# Side-chain replacements in a minibinder against a Planifilum acetyltransferase

A lysine stands out among the largely hydrophobic residues of the binding site on this target, an amino-acid N-acetyltransferase from Planifilum. It projects from a helix and donates hydrogen bonds to a backbone loop of the 63-residue starting binder. All structures and binding effects described here are computed, and none has been measured experimentally.

Target sequence: MFVIRTAGSGDVPAILRLLQGAGVRQDGVDKHPEHFWVLEEIGDPPRIAGTLGMEIYGRAGLLRSFVVERERWNPQVGVKFFLLALSAARERGIDELYLAAPGFLPLFEAIGFSEVDDAELPEPIRGSEHLREAAGSGETRLMRCRLSQVLAGDEGATSVPREHGNGDEFPGGGGP

Starting binder: QGKIYEIDPYSDKLDVPEEDAPVRDLYERTKERLPEKLEKVMEEKAEEFIEKFENGEFGRGSI

This is the structural model for those sequences.
């Protein structure tokens, strides 16, 4: 049994160990643990078996640092973890996710990512140190996912008042 | 903070609350789009990646 949740500062040592073991960039974990998700294996003690991070630039996100210890034994858990992180990003207001794929293009395409040119990257994402290093390896492909398209099916949840709220709600009323 | 999800590693389903139906549906579509050969390729690539990493040929395992 695994738990997927946002990382806290107490998770930083475990995340750093995962990233170091996979040879992945470790910068930013200690400064912004809340930009990472963890895959926690339930046990005594519990074990952080995976992580996924994101650089956030307004309504755009750059996925980074996806590492899962046991994926080669159960790839479905890795896919579940990745997709739940996408769902969480959408709930935080992200519209578009970017990544530099080192391989597995059919997987990302099956999810709904498409290749993009460097010129299509938003400037903050193009300037990301993570992205520049990943692209410098020469093996990666830049990809984008539009979350409203792949997580469409708001019909059970798209009720009403999204655009048409002529009902005055209140004095002082803002949304949440 | 964010939601907390419990995942059964032995299930081929994504068991989530109804409000998360879009991500469950995406999971099922992703499985349908992934051919059987891709599952084997992912397993083989994971082993190949570990071998290259241990030999120092490759330092990137991220997305």
């Amino acid at each position: 049994m695994f738990v997927i949740r946002t990382a806290g500062s107490g998770d930083v040592p475990a995340i750093l160990r995962l990233l170091q073991g996979a040879g992945v960039r470790q910068d930013g974990v200690d400064k912004h643990p809340e930009h990472f998700w963890v895959l926690e294996e339930i046990g005594d003690p519990p074990r952080i078996a995976g992580t996924l991070g994101m650089e956030i630039y307004g309504r755009a996100g750059l996925l980074r640092s996806f590492v899962v210890e046991r994926e080669r034994w159960n790839p479905q858990v890795g896919v579940k973890f990745f997709l739940l992180a996408l769902s969480a990003a959408r709930e935080r207001g992200i519209d578009e996710l970017y990544l530099a794929a080192p391989g597995f293009l059919p997987l990302f395409e099956a999810i709904g990512f498409s290749e993009v040119d460097d010129a299509e990257l938003p400037e903050p994402i193009r300037g990301s140190e993570h992205l520049r290093e990943a692209a410098g390896s020469g093996e990666t492909r830049l990809m984008r996912c539009r979350l409203s398209q792949v997580l469409a099916g708001d019909e059970g949840a798209t009720s009403v008042p999204r655009e048409h709220g002529n009902g005055d709600e209140f004095p002082g009323g803002g949304g949440p | 903070q964010g939601k907390i999800y419990e995942i059964d590693p032995y299930s081929d389903k994504l068991d989530v609350p109804e409000e998360d139906a879009p991500v469950r549906d995406l999971y099922e579509r992703t499985k349908e789009r992934l051919p059987e050969k891709l599952e084997k390729v992912m397993e083989e690539k994971a082993e190949e990646f570990i071998e290259k990493f241990e030999n120092g040929e490759f330092g990137r395992g991220s997305i």

The lysine is target Lys80. Beside it, the binder's strand pairs with target Phe2 and Ile4, while its first helix lies across target Leu83, Ile111 and Leu151. Each trial modifies the current lead and is compared with it.

## 1. E44K

E44K, in the binder's second helix, is expected to enhance affinity. Neither glutamate nor lysine holds a steady target contact, so local interactions do not explain the gain. The pose shifts, however, bringing binder Ile4 against target Val3, and binder Leu34 and Lys37 against target Pro106. This variant becomes the current lead.

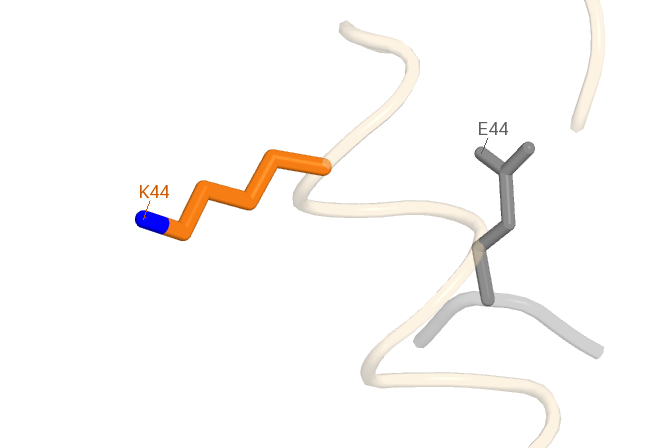
E44K with the old binder overlaid on the new pose, old side chain gray and new orange; no target residue (blue in close-ups) is near enough to draw. Each close-up shows one of several predicted models, with close polar atoms joined by dashes; a bond that most other predictions lack is treated as absent in the text.

## 2. E6D and L34A

With E6D in the strand and L34A in the first helix, predicted binding is greatly reduced. Binder Leu34 rests on target Pro106, Leu107, Phe170 and Pro171, whereas alanine only grazes Ala110, and the pose moves. Position 6 is peripheral with either acid. Lost hydrophobic packing is the likelier cause, although the replacements are not separated.

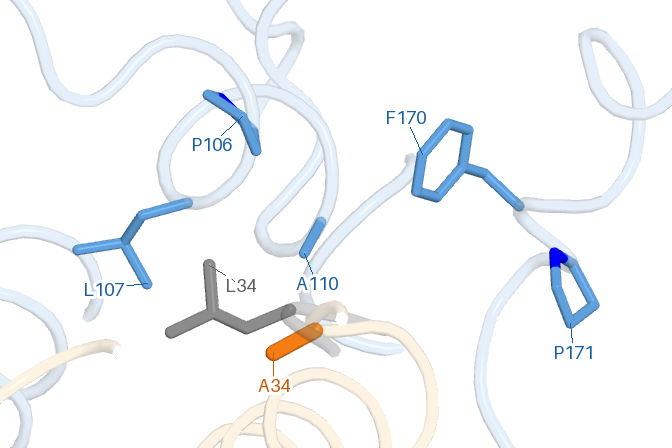
L34A with target Pro106, Leu107, Ala110, Phe170 and Pro171.

## 3. R33K and L34A

The first-helix pair R33K and L34A is far inferior by the score. Lysine preserves the contact of binder Arg33 with target Ala110, but Ala34 again gives up the Pro106 and Leu107 patch, and the pose shifts. The repetition strengthens the inference that alanine is too small here.

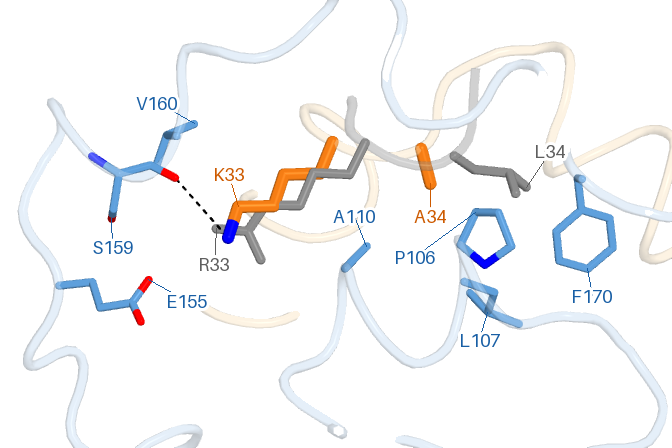
R33K and L34A with nearby target residues, including Pro106, Leu107 and Ala110.

## 4. I7L and E32D

I7L in the strand, with E32D in the first helix, is predicted to be very harmful. Binder Leu7 keeps the backbone hydrogen bond to target Phe2 and now packs against that residue, but loses Phe81 and Leu84. Position 32 gives up only marginal contacts. Isoleucine's β-branched shape, well suited to strands, may therefore fit this pocket better.

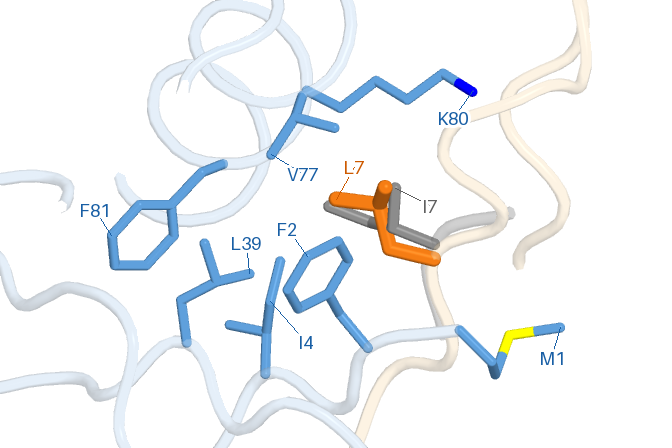
I7L with target residues including Phe2, Ile4, Val77, Lys80 and Phe81.

## 5. I4V and F58W

The loop replacements I4V and F58W are expected to reduce affinity. Binder Phe58 sits among target Phe66, Trp73, Phe82, Phe104, Leu107 and Phe108; in the altered pose, tryptophan finds no stable partner. The indole may fit this aromatic pocket poorly, though binder Val4 also loosens the contact with target Val3.

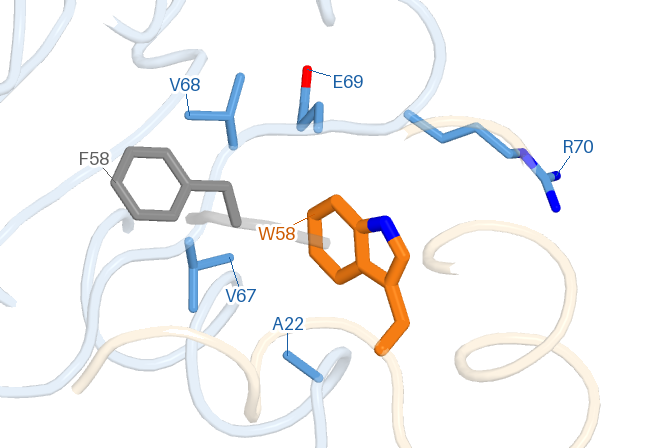
F58W, with the old binder overlaid on the new pose, and target Ala22 and Val67 to Arg70.

## 6. L38Q and F58H

Combining L38Q in the first helix with F58H gives a design inferior by the score. Glutamine abandons the contact of binder Leu38 with target Pro106. Histidine leaves the aromatic pocket and merely brushes target Arg70 as the pose changes. Both introduce polarity at nonpolar surfaces, so either could be responsible.

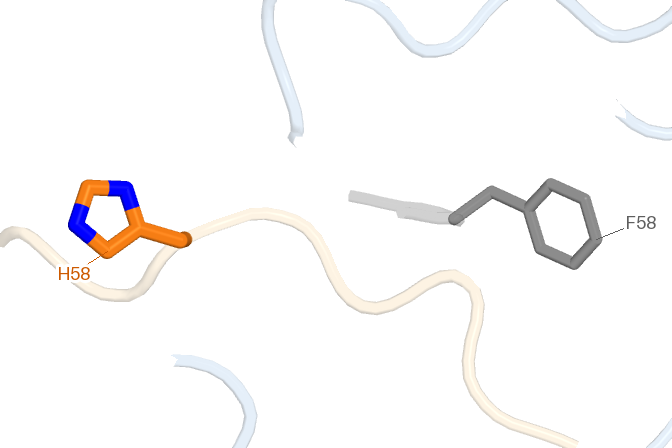
F58H with the old binder overlaid on the new pose; no target residue is near enough to draw.

## 7. E36R

Predicted binding is reduced by E36R, in the first helix. Neither side chain engages the target consistently, and the only reported change is a new contact between binder Tyr10 and target Pro176. The contacts leave this loss unexplained.

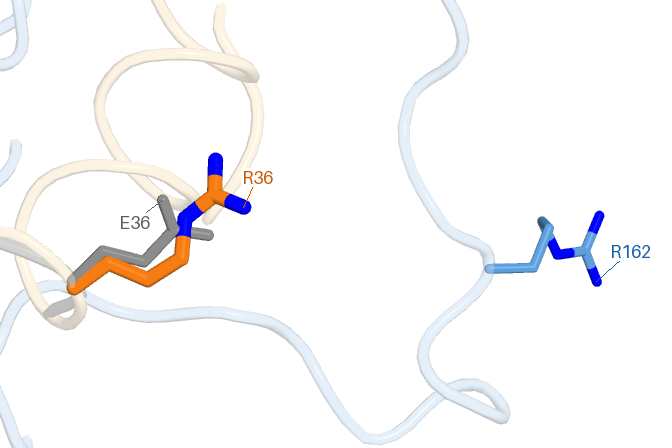
E36R with target Arg162.

## 8. Y5N and L26V

Y5N in the strand and L26V in the first helix are together predicted to be severely harmful, and no reliable pose emerges. In the current lead, binder Tyr5 pairs with the backbone of target Ile4 and covers Leu84, while binder Leu26 lies against target Leu83, Ile111, Val150 and Leu151. Smaller side chains could weaken either anchor.

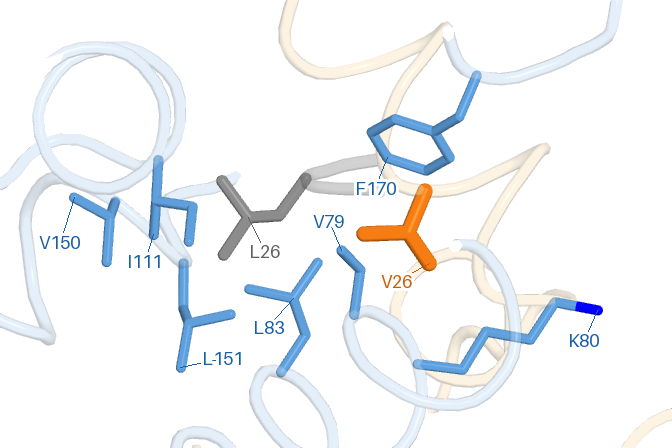
L26V overlaid on the earlier pose, with target residues including Leu83, Ile111, Val150 and Leu151.

## 9. T30V and F53L

T30V and F53L, in the first and second helices respectively, are expected to reduce affinity. Binder Val30 retains target Ile111 but not Phe170. Binder Phe53 hydrogen-bonds through its backbone to target Trp73 and packs against Trp73, Pro75, Val79, Phe104 and Leu107; leucine, in a shifted pose, only skims Phe66. This suggests a preference for an aromatic ring, without isolating it.

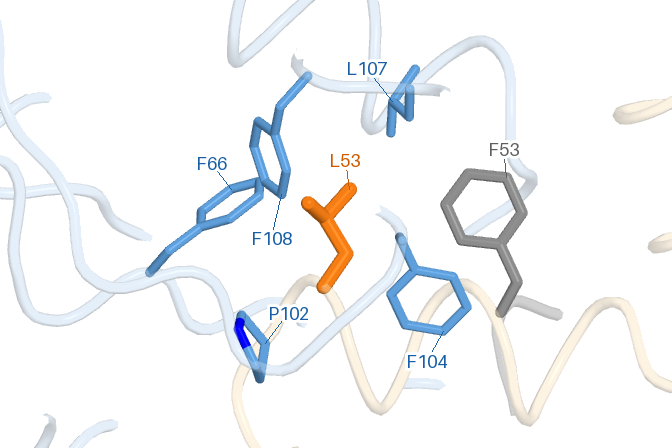
F53L, with the old binder overlaid on the new pose, and target Phe66, Pro102, Phe104, Leu107 and Phe108.

## 10. L14A and R60Q

The loop pair L14A and R60Q is far inferior by the score, and the binder cannot be placed with confidence. Removing the like charge of binder Arg60 near target Arg70 might seem useful, but alanine also removes the bulk with which binder Leu14 covers target Lys80 and Leu84. That lost packing is a plausible, unproven cause.

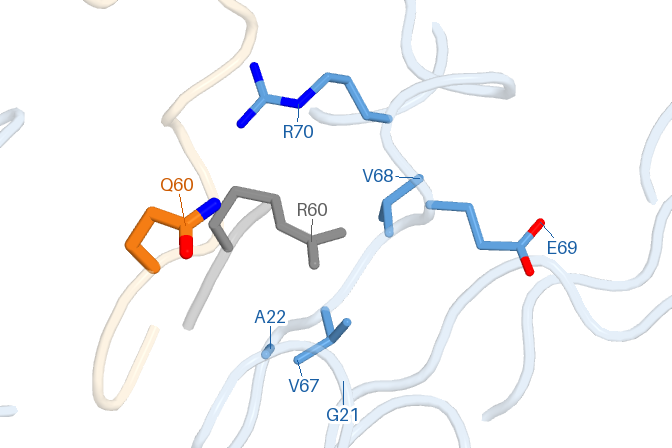
R60Q overlaid on the earlier pose, with target Gly21, Ala22 and Val67 to Arg70.

## 11. Q1N and L26K

Predicted binding falls sharply with Q1N at the N-terminus and L26K in the first helix. Asn1 loses only a faint contact with target Thr6. Binder Lys26 hydrogen-bonds to the backbone of target Ile111 but loses Leu151, and the displaced binder's Ile7 and Leu14 leave target Leu84. A charge in this hydrophobic pocket probably costs more than the new bond returns.

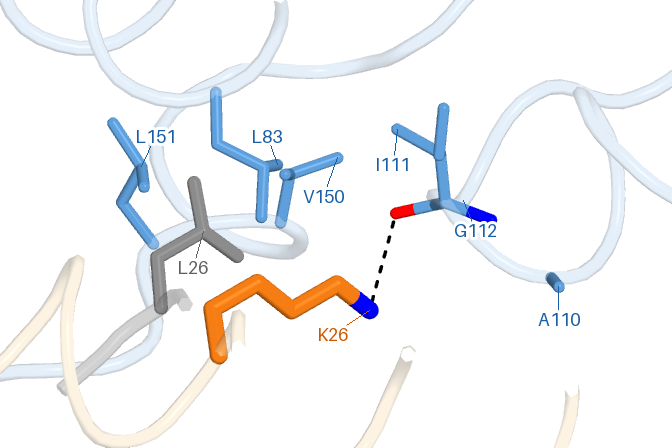
L26K with target residues including Leu83, Ile111, Val150 and Leu151.

## 12. F53W

F53W, in the second helix, leaves predicted binding essentially unchanged. Tryptophan keeps the backbone hydrogen bond to target Trp73 and the same packing partners as phenylalanine. The site apparently accepts a larger ring without rewarding it, and the current lead retains Phe53.

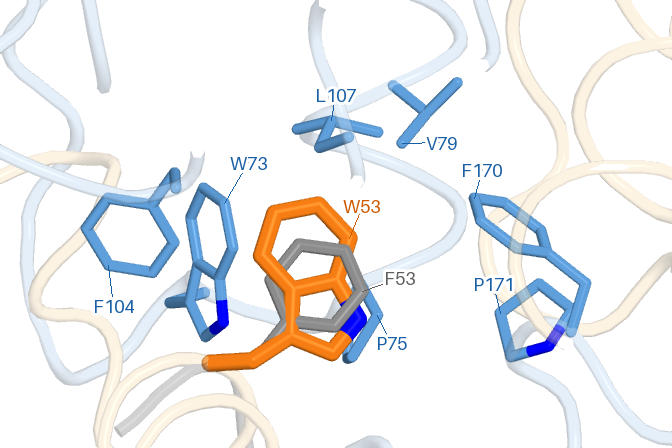
F53W with target residues including Trp73, Pro75, Val79, Phe104 and Leu107.

## 13. Q1S and D25N

Q1S at the N-terminus and D25N in the first helix are predicted to be helpful. Binder Ser1 forms a backbone hydrogen bond to target Thr6, which glutamine only grazes. Position 25 has no persistent contact with either side chain. The new bond may secure the chain end, though its contribution is not isolated. Both replacements are carried forward.

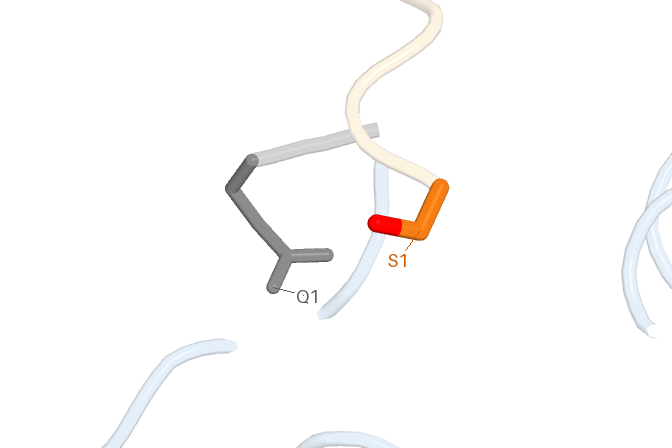
Q1S with the old binder overlaid on the new pose; no target residue is near enough to draw.

## 14. V41M and K45E

Predicted binding is improved by V41M, in the loop between the helices, with K45E in the second helix. Binder Met41 reaches target Pro106, which valine does not, while position 45 remains free of steady contacts. The longer nonpolar side chain may explain the gain, even though binder Val23 and Leu26 lose target Leu151. Both replacements join the current lead.

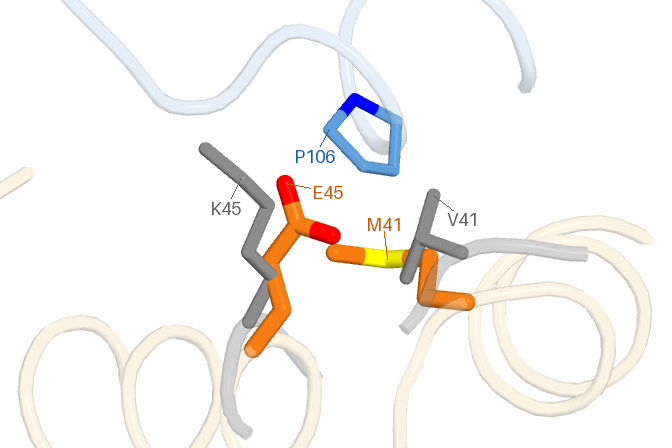
V41M and K45E with target Pro106.

## 15. T30Y and S62M

T30Y in the first helix and S62M in the C-terminal loop are predicted to be harmless but bring no clear benefit. Light contacts become firmer: binder Tyr30 packs against target Val79 and Leu107, and binder Met62 against target Pro102, Gly103 and Phe104. Losses elsewhere may offset this, including the hydrogen bond from binder Arg60 to target Gly21. Neither replacement is kept.

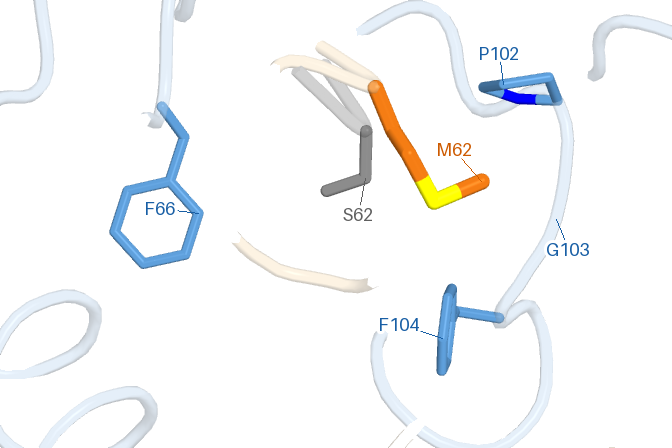
S62M with target Phe66, Pro102, Gly103 and Phe104.

## 16. D8Y and P22L

With D8Y in the loop after the strand and P22L in the first helix, the design is about equal by the score. Binder Tyr8 still touches target Met1 and bonds to Lys80 through its backbone, an interaction that needs no particular side chain. Binder Leu22, like proline, meets target Leu151. The current lead stands.

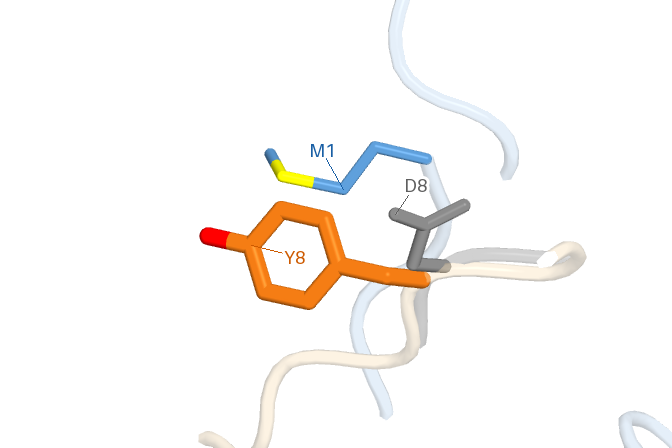
D8Y with target Met1.

## 17. L14D and L34F

L14D in the loop before the first helix, with L34F in that helix, is expected to reduce affinity greatly, and no dependable pose is obtained. Aspartate might complement target Lys80, but like alanine it lacks the nonpolar surface that binder Leu14 offers Lys80 and Leu84. Phenylalanine may also fit poorly against target Pro106 and Leu107, so the cause remains ambiguous.

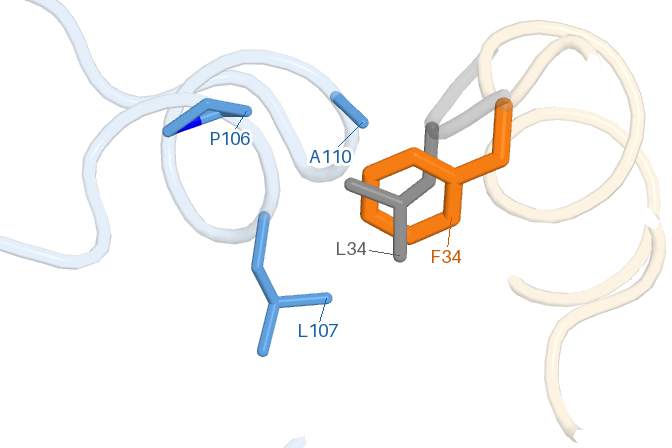
L34F with target Pro106, Leu107 and Ala110.

## The resulting design

The best design carries Q1S, D25N, V41M, E44K and K45E. It is far superior to the start by the score, and its interface is predicted with confidence.

Final binder: SGKIYEIDPYSDKLDVPEEDAPVRNLYERTKERLPEKLEKMMEKEAEEFIEKFENGEFGRGSI

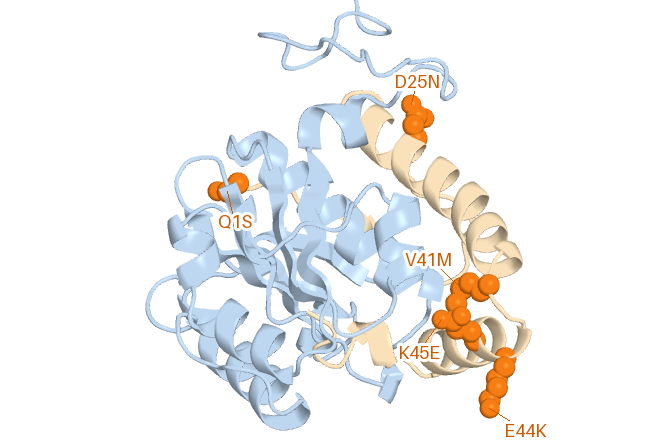
The final complex, target pale blue and binder pale orange, with side chains that differ from the start as orange spheres.

## What the target asks of a binder

The predictions favor a strand paired with target Phe2 and Ile4, bearing Tyr5 and a β-branched Ile7, followed by a loop whose backbone receives target Lys80. They favor leucine at binder position 14 against target Lys80 and Leu84, at 26 against Leu83 and Ile111, and at 34 against Pro106 and Leu107. Binder Leu38 and Met41 extend the nonpolar cover of Pro106. The target's aromatic region appears to suit phenylalanine at binder position 58, and either phenylalanine or tryptophan at 53.

The predictions argue against shrinking these anchors, making them polar or charged, or putting tryptophan at 58. Added bulk at binder positions 8, 22, 30 and 62 is tolerated without evident gain. Charge reversals outside the interface can help, as at 44, or hurt, as at 36. Because most replacements come in pairs, preferences at individual positions remain largely inferences.